User: The target is a PIN domain-containing protein from Pyrobaculum.

Target sequence: MRVVVDASVVVKWAVPEPYSQEARKLRNDHLLGRVKAVAPPCLWLEVASALRKYVIRGVLPNDKALTAAELLYQTEVEIEEVDPRQVLATAVNQS

Starting nanobody, numbered sequentially: QVQLQESGGGLVQAGGSLRLSCAASGNISSMYEMGWYRQAPGKEREFVAAIVLNDELLYADSVKGRFTISRDNAKNTVYLQMNSLKPEDTAVYYCASGRSKYWGQGTQVTVSS

Here is the predicted structure of the unmutated complex.
């Protein structure tokens, strides 16, 4: 099953913070190969930006943010052209 | 490339215990998932247990409370401690990694009644 994700979802996969049961289930399903998480080409830049905000706000030490970025990249979220309307809908529903 | 080698299988009586090991070779510093699957004769391969990101442990309902997965990062090895074994646990057990892209050869576990 193919699922479109954005950076706000993906960052929650590696940062130890409160997150929804949906985000945790999606992470585990992707890591186990039950679903294929896909995202537009800008994903990793946006993930880096989100992690930097955590560091600036003092929520996450810089070394942990670097480790999280490497681990998230290695989870193999597939980069593909996605319909921008799907990305916007996902972002709106992630509040 | 990741190569996985299982060991620790064998014959054990029902109610007994067995510990499986999965030694990994190559660079698994990017290990976001390592786990165990099993395939009994005439059945499809099924998920048993996994360690995922942030060291979260996942178990199939059929093994919860009886099996424990663990990892030794220094030895690059994953373990499956199997307690209270039942005949229905008889299967070839496979170690897997990388969204189930890399598999070992398997180790036979046989639980006699």
């Amino acid at each position: 099953m193919r699922v479109v994700v954005d950076a706000s979802v993906v960052v929650k996969w590696a940062v130890p913070e409160p997150y929804s049961q949906e985000a945790r289930k999606l992470r585990n399903d992707h890591l186990l190969g039950r679903v294929k998480a896909v995202a537009p080409p800008c994903l990793w830049l946006e993930v880096a930006s989100a992690l930097r905000k955590y560091v600036i706000r003092g929520v996450l030490p810089n070394d942990k943010a670097l480790t999280a970025a490497e681990l998230l990249y290695q989870t193999e979220v597939e980069i593909e052209e996605v319909d921008p309307r799907q990305v916007l809908a996902t972002a709106v529903n992630q509040s | 490339q990741v190569q996985l080698q299982e060991s620790g299988g064998g014959l054990v009586q029902a109610g007994g215990s067995l510990r499986l090991s999965c030694a990994a070779s190559g660079n698994i510093s990017s290990m976001y998932e390592m786990g165990w699957y099993r395939q009994a004769p005439g059945k499809e391969r099924e998920f048993v247990a996994a360690i995922v990101l942030n060291d979260e442990l996942l178990y199939a309902d059929s093994v919860k409370g009886r099996f424990t997965i663990s990892r030794d990062n220094a030895k690059n090895t994953v373990y499956l401690q199997m307690n209270s074994l039942k005949p229905e646990d008889t299967a070839v057990y496979y170690c897997a990694s990388g969204r189930s892209k890399y598999w070992g050869q398997g180790t036979q576990v046989t639980v006699s009644s």

Reply: All structures and binding outcomes here are computed by a model rather than measured.

User: What does Glu33Leu do in the binder's CDR1?

Reply: It is predicted to be harmless, and the starting design remains the reference. Both side chains rest against target Leu31, so that contact apparently needs no charge.

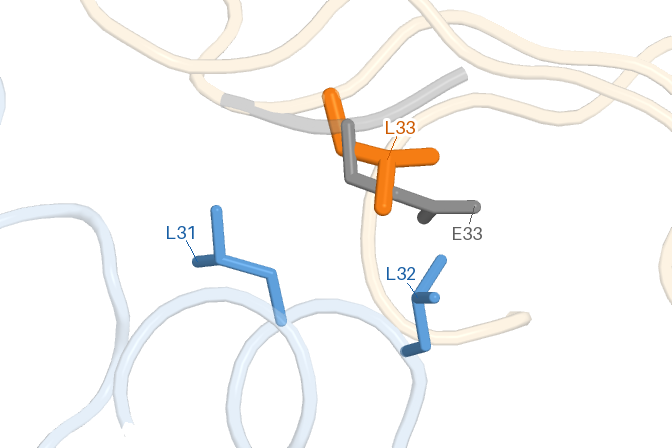
Glu33Leu near target Leu31 and Leu32, with the old side chain gray, the new one orange and target residues blue. These views use one predicted model apiece and draw its polar contacts as dashes; a bond that most other predictions lack is treated as absent in the text.

User: And Glu56Tyr, in CDR2?

Reply: The predicted effect is negative. Glu56 forms salt bridges with target Arg24 and Arg27 and a hydrogen bond to Asn28. Neutral tyrosine cannot replace that charge pairing, and the model finds no reliable placement for the mutant.

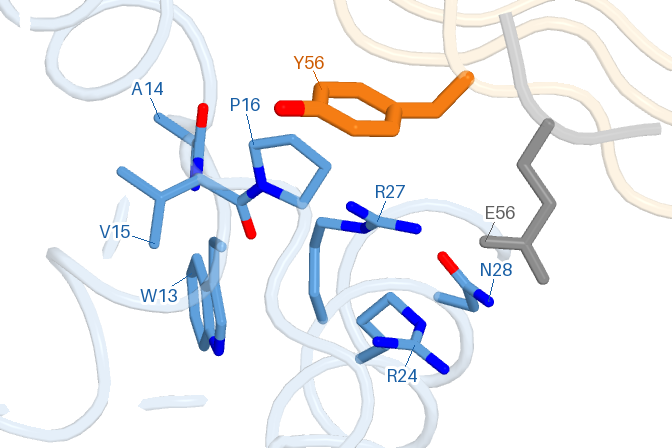
Glu56Tyr near target Arg24, Arg27 and Asn28.

User: What about Leu53Ser, Glu56His, Leu58Thr and Ser100Leu together?

Reply: They are predicted to be tolerated, leaving the reference unchanged. Ser53 and Thr58 make less contact than the leucines, while Leu100, like serine, only grazes the target. His56 keeps the hydrogen bond to target Asn28 but loses the salt bridges. The binder's Asp55 now pairs with target Arg27, which may compensate.

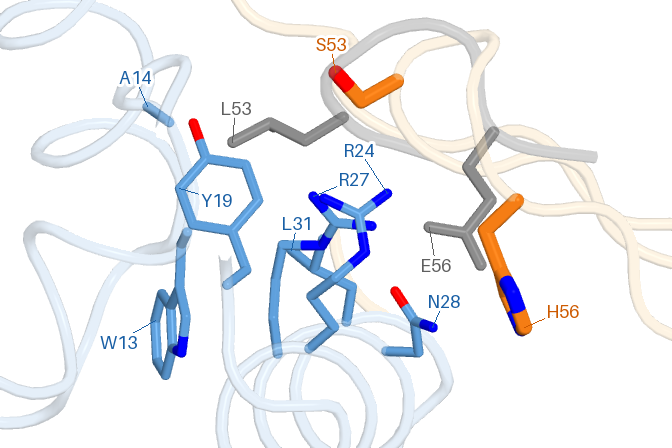
Glu56His and Leu53Ser near target Arg24, Arg27 and Asn28.

User: How do Ser29Phe, Glu33Leu, Asn54Leu and Leu57Thr fare?

Reply: This mutant is predicted to bind better and becomes the reference, with all four mutations. Asn54 only brushes the target, whereas Leu54 settles against its nonpolar Ala14 and Pro16. Leu33 still meets target Leu31, and Phe29 and Thr57 make no lasting contact. The added packing may help, but it is not tested alone.

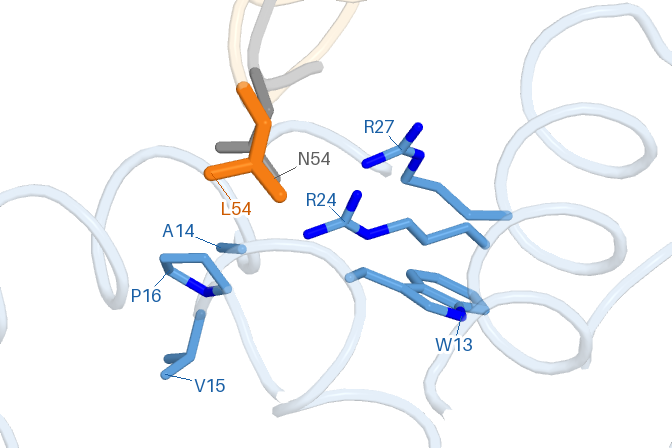
Asn54Leu near target Ala14 and Pro16.

User: Suppose Met31Ser, Val52Leu, Leu54Trp and Leu58Ile are added.

Reply: The result is inferior by the score. Ser31 and Ile58 change little locally, while the larger Leu52 and Trp54 also reach target Arg27 and Lys64, respectively. The binder shifts, perhaps to fit this bulk, and its Glu56 loses the hydrogen bond to target Asn28.

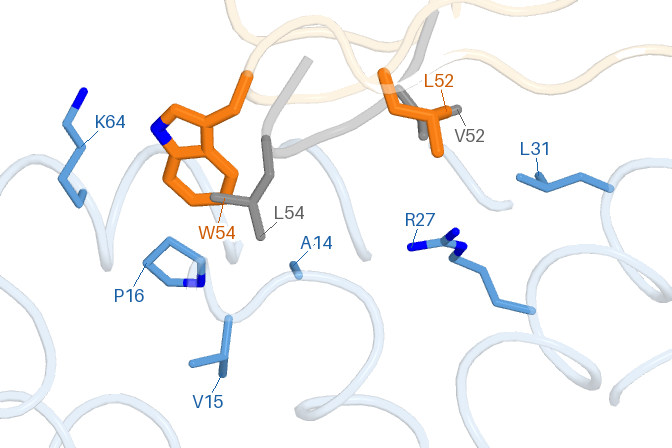
Leu54Trp and Val52Leu near target Arg27, Leu31 and Lys64, with the old binder laid onto the new pose.

User: What about Leu53Phe alone?

Reply: It is predicted to be harmful. Leu53 lies against target Ala14, Arg27, Leu71 and Thr75, and its backbone hydrogen-bonds to Arg27. Phenylalanine also reaches target Trp13 and Leu72, but that bond disappears and the binder's Leu54 loses its packing. The ring may crowd the loop.

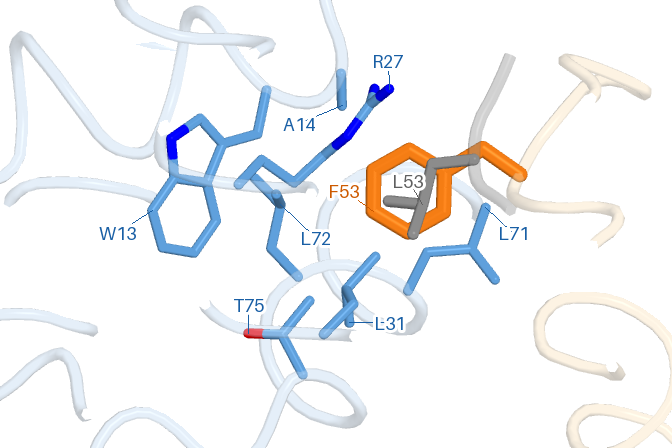
Leu53Phe near target Trp13, Arg27 and Leu71.

User: And Leu53Val with Arg99Val?

Reply: The pair is predicted to bind worse, with no dependable pose. Besides shortening residue 53, it removes CDR3's salt bridge from Arg99 to target Glu76. Either change could be responsible.

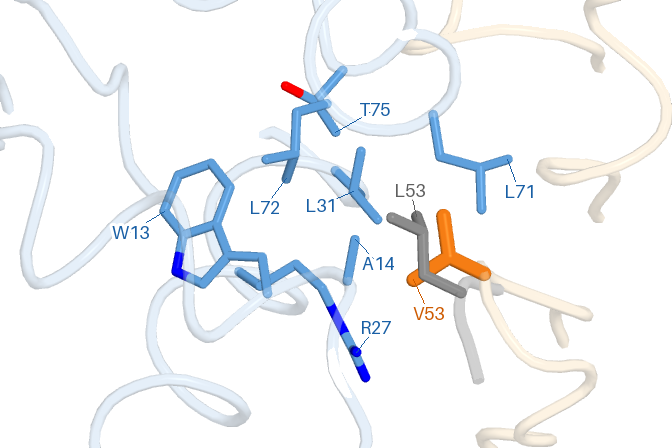
Leu53Val near target Ala14, Arg27 and Leu71.

User: What happens with Glu56Leu?

Reply: It is predicted to be very damaging. Leucine can neither pair with target Arg27 nor hydrogen-bond to Asn28 as glutamate does, and no convincing complex emerges.

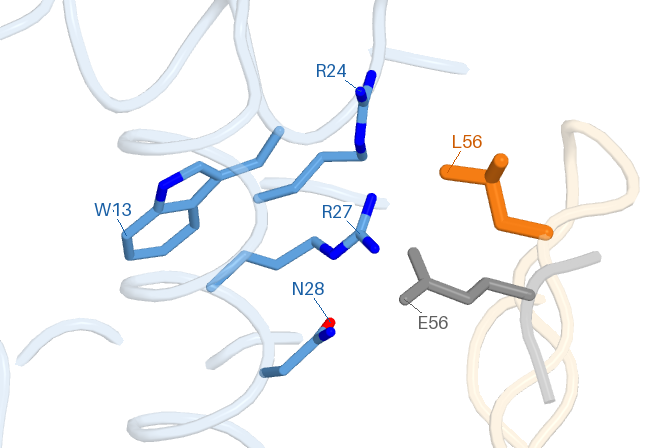
Glu56Leu near target Arg27 and Asn28.

User: How about Leu53Phe, Leu54Pro, Glu56Arg and Leu58Ile?

Reply: The predicted effect is strongly negative, and the pose is uncertain. Arg56 puts a positive charge where glutamate pairs with target Arg27, and proline restricts the CDR2 backbone. Both are plausible causes, as is Phe53.

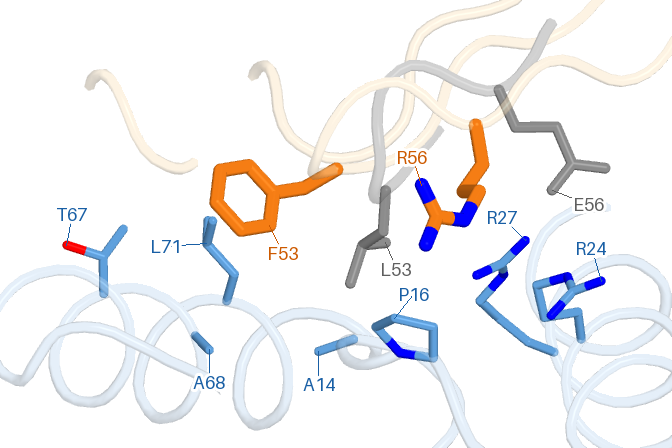
Leu53Phe and Glu56Arg near target Arg24, Arg27 and Leu71.

User: What do Met31Gln and Leu53Arg do?

Reply: Together they are predicted to be harmful. Binder residue 31 has no stable contact either way, but Arg53 lands near target Arg24 and Arg27. Repulsion may explain why the binder moves, losing its Leu54 packing and the hydrogen bond from Glu56 to target Asn28.

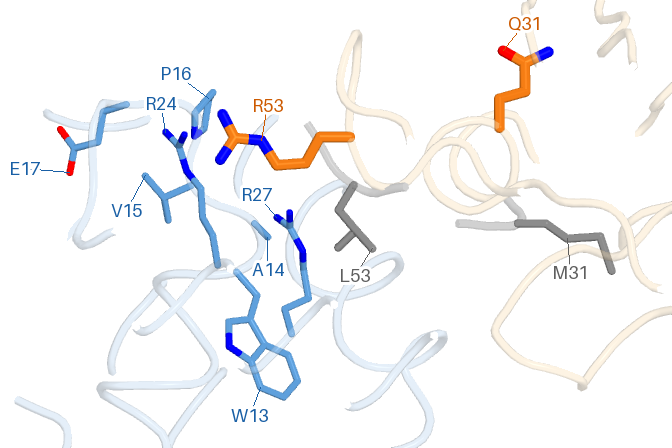
Leu53Arg and Met31Gln, with target Arg24 and Arg27.

User: And Leu33Phe with Leu58Tyr?

Reply: That mutant is far inferior by the score and cannot be placed with confidence. In the reference, Leu33 touches target Leu31, and Leu58 touches target Asn28 and Leu32. One or both rings may be too bulky for these helix-facing positions.

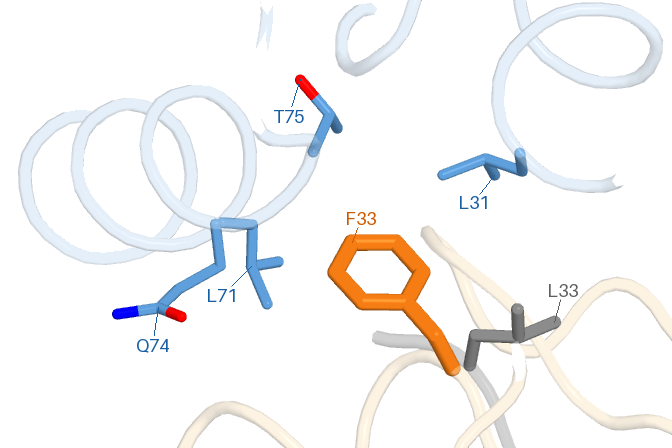
Leu33Phe near target Leu31, Leu71 and Thr75.

User: What about Val52Ala, in CDR2?

Reply: Much worse binding is predicted, with no settled pose. Valine sits against target Leu31, and alanine is probably too short to maintain that hydrophobic contact.

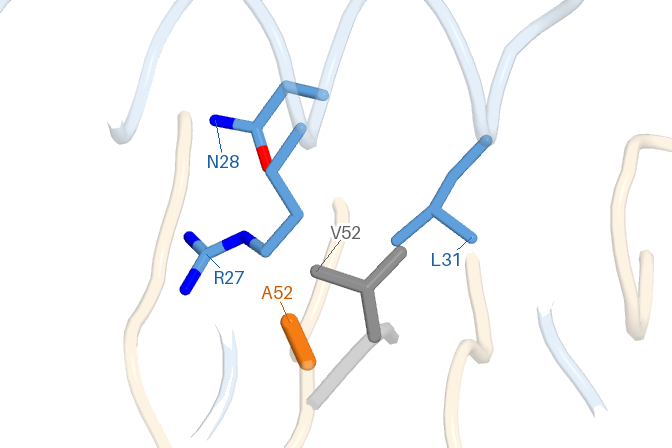
Val52Ala near target Arg27 and Leu31.

User: How does Leu53Ile with Arg99Asn compare?

Reply: It is inferior by the score. Ile53 keeps target Ala14 and Leu71 but loses Thr75 and the backbone bond to Arg27. Asn99 still touches target Leu31 but cannot form the salt bridge to Glu76. Either loss could matter.

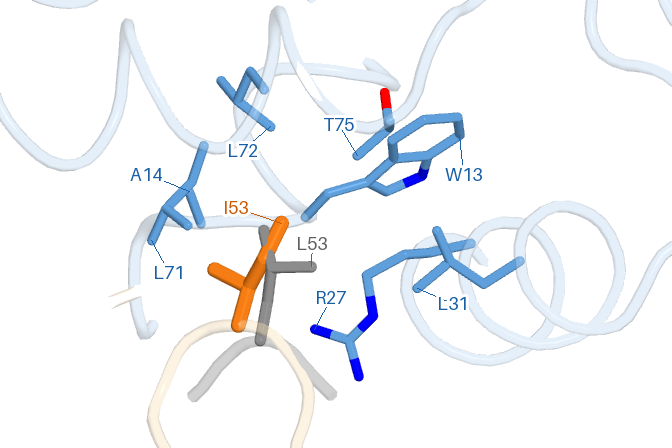
Leu53Ile near target Ala14, Arg27 and Leu71.

User: What about Gly98Met and Ser100Pro, in CDR3?

Reply: They are predicted to be advantageous, and both enter the reference. Neither original residue holds a contact. Met98 now lays a flexible, nonpolar side chain across target Leu31 and Leu32, while Pro100 skims target Glu76. Covering those leucines may help, though proline could also contribute by stiffening the loop.

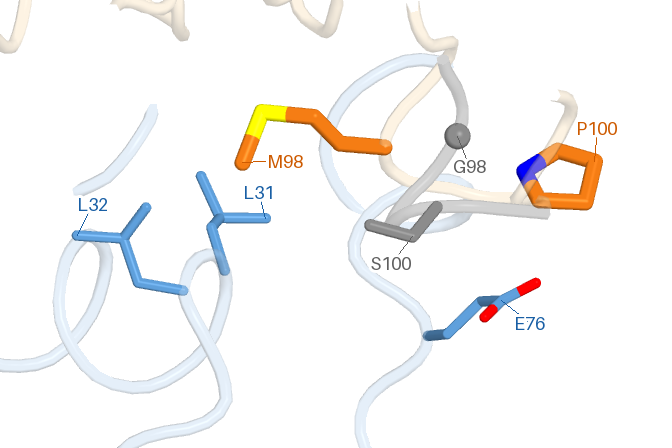
Gly98Met and Ser100Pro near target Leu31, Leu32 and Glu76.

User: And Tyr32Asn, Val52Glu, Met98Arg and Arg99Ser?

Reply: This set is predicted to be highly damaging and yields no trustworthy pose. Polar or charged groups replace Tyr32 against target Leu71, Val52 against target Leu31, and Met98 against target Leu31 and Leu32. Ser99 also cannot form a salt bridge with target Glu76. These effects cannot be separated.

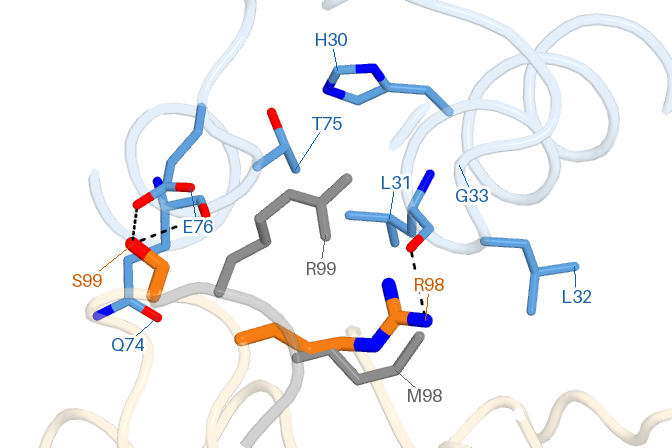
Arg99Ser and Met98Arg near target Leu31, Leu32 and Glu76.

User: What does Glu56Lys do?

Reply: Its predicted effect is strongly negative. Glutamate engages target Arg24, Arg27 and Asn28, whereas lysine holds no contact, probably because the arginines repel it.

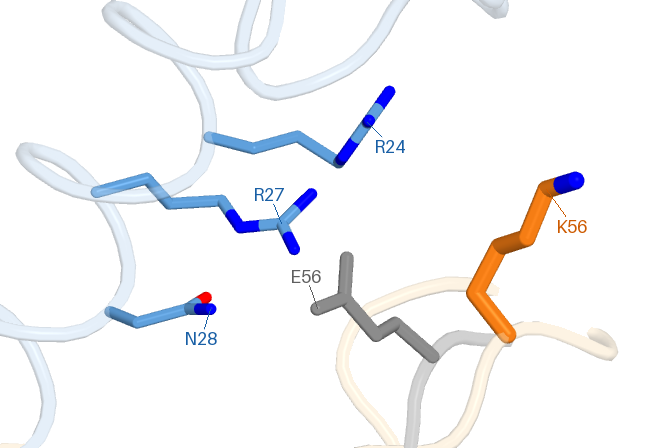
Glu56Lys near target Arg24, Arg27 and Asn28.

User: How about Leu53Met with Leu54Gly?

Reply: The mutant is predicted to bind worse. Met53 keeps most of leucine's packing but loses target Thr75 and the backbone bond to Arg27. Gly54 gives up target Ala14, Val15 and Pro16, with nothing in return.

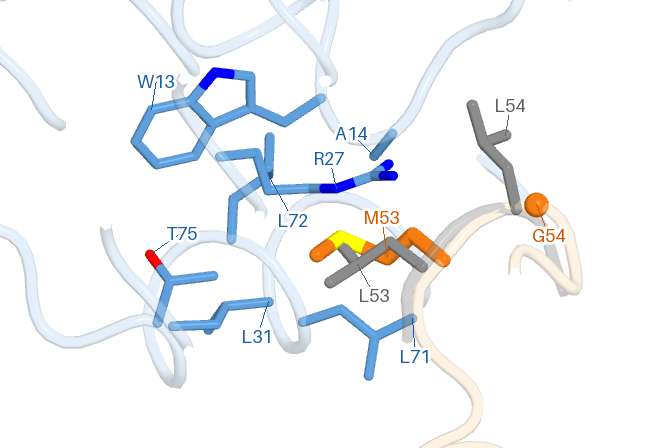
Leu53Met and Leu54Gly, with target Ala14, Arg27 and Leu71.

User: And Leu53Gly?

Reply: It is predicted to be helpful and joins the reference. Glycine gives up leucine's broad packing and merely brushes target Leu71, but its neighbors rearrange. The binder's Leu54 trades target Ala14, Val15 and Pro16 for Thr67, Ala68 and Leu71. Val52 gains a backbone hydrogen bond to target Arg27, Tyr32 reaches target Thr67, and Leu33 reaches target Thr75. Glycine's small size and flexibility may let the loop reseat in a way that bulkier residues do not.

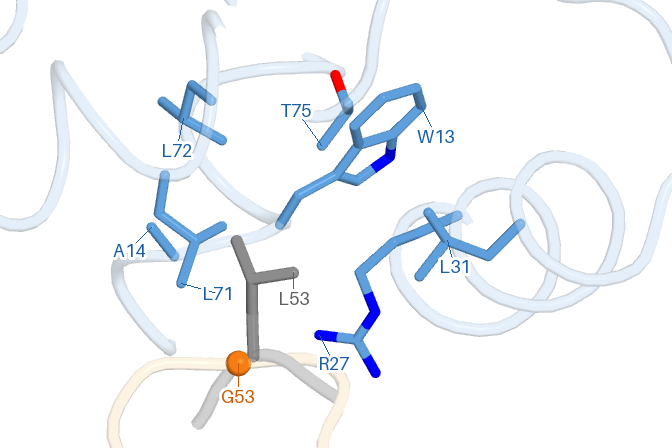
Leu53Gly near target Ala14, Arg27 and Leu71.

User: What about Glu56Gln with Leu58Tyr?

Reply: Far worse binding is predicted, without a credible pose. Glutamine resembles glutamate in shape but lacks the charge that pairs with target Arg24 and Arg27. Tyrosine also adds bulk where Leu58 meets target Asn28, so charge may not be the whole cause.

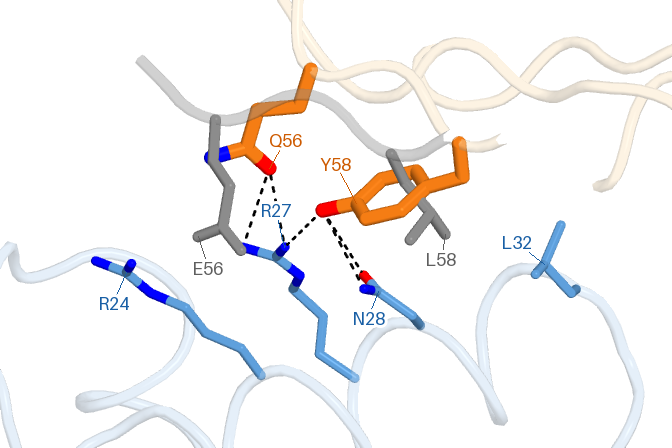
Leu58Tyr and Glu56Gln near target Arg24, Arg27 and Asn28.

User: Which design is best overall, and what does this target want?

Reply: The best carries Ser29Phe, Glu33Leu, Leu53Gly, Asn54Leu, Leu57Thr, Gly98Met and Ser100Pro. It is predicted to bind far better than the starting design, with moderate confidence in its interface.

Its sequence: QVQLQESGGGLVQAGGSLRLSCAASGNIFSMYLMGWYRQAPGKEREFVAAIVGLDETLYADSVKGRFTISRDNAKNTVYLQMNSLKPEDTAVYYCASMRPKYWGQGTQVTVSS

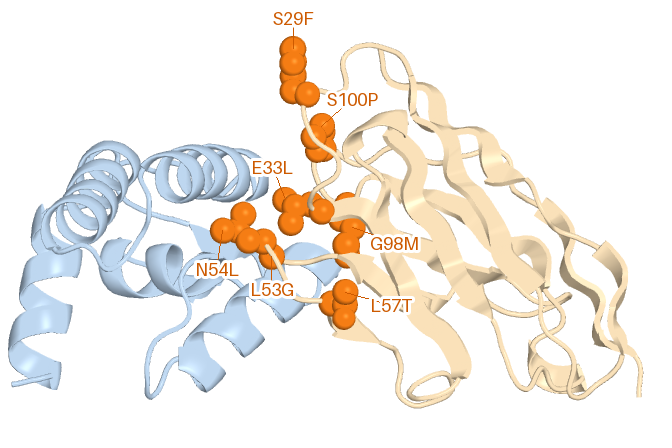
The whole final complex, with the target pale blue, the binder pale orange and side chains that differ from the start as orange spheres.

The predictions favor a hydrophobic center with charge pairing beside it. The binder's Leu33, Val52 and Met98 cover target Leu31, while Met98 and framework Phe47 meet target Leu32. Tyr32 and Leu54 lie against target Thr67 and Leu71, with glycine preferred at binder position 53. Leu58 rests on target Asn28, and Ser30 hydrogen-bonds to target Gln74.

Binder position 56 favors glutamate, facing target Arg24 and Arg27. Its loss is tolerated only in the mutant where Asp55 takes over a salt bridge. Arg99, which hydrogen-bonds to the backbone of target His30 and lies against Glu76, also looks worth keeping, though it is never changed alone.

The predictions disfavor a positive or hydrophobic residue at binder position 56, alanine at 52 and phenylalanine at 53. With less certainty, since they come only in combinations, they also argue against arginine at 53 and aromatic rings at 33 or 58.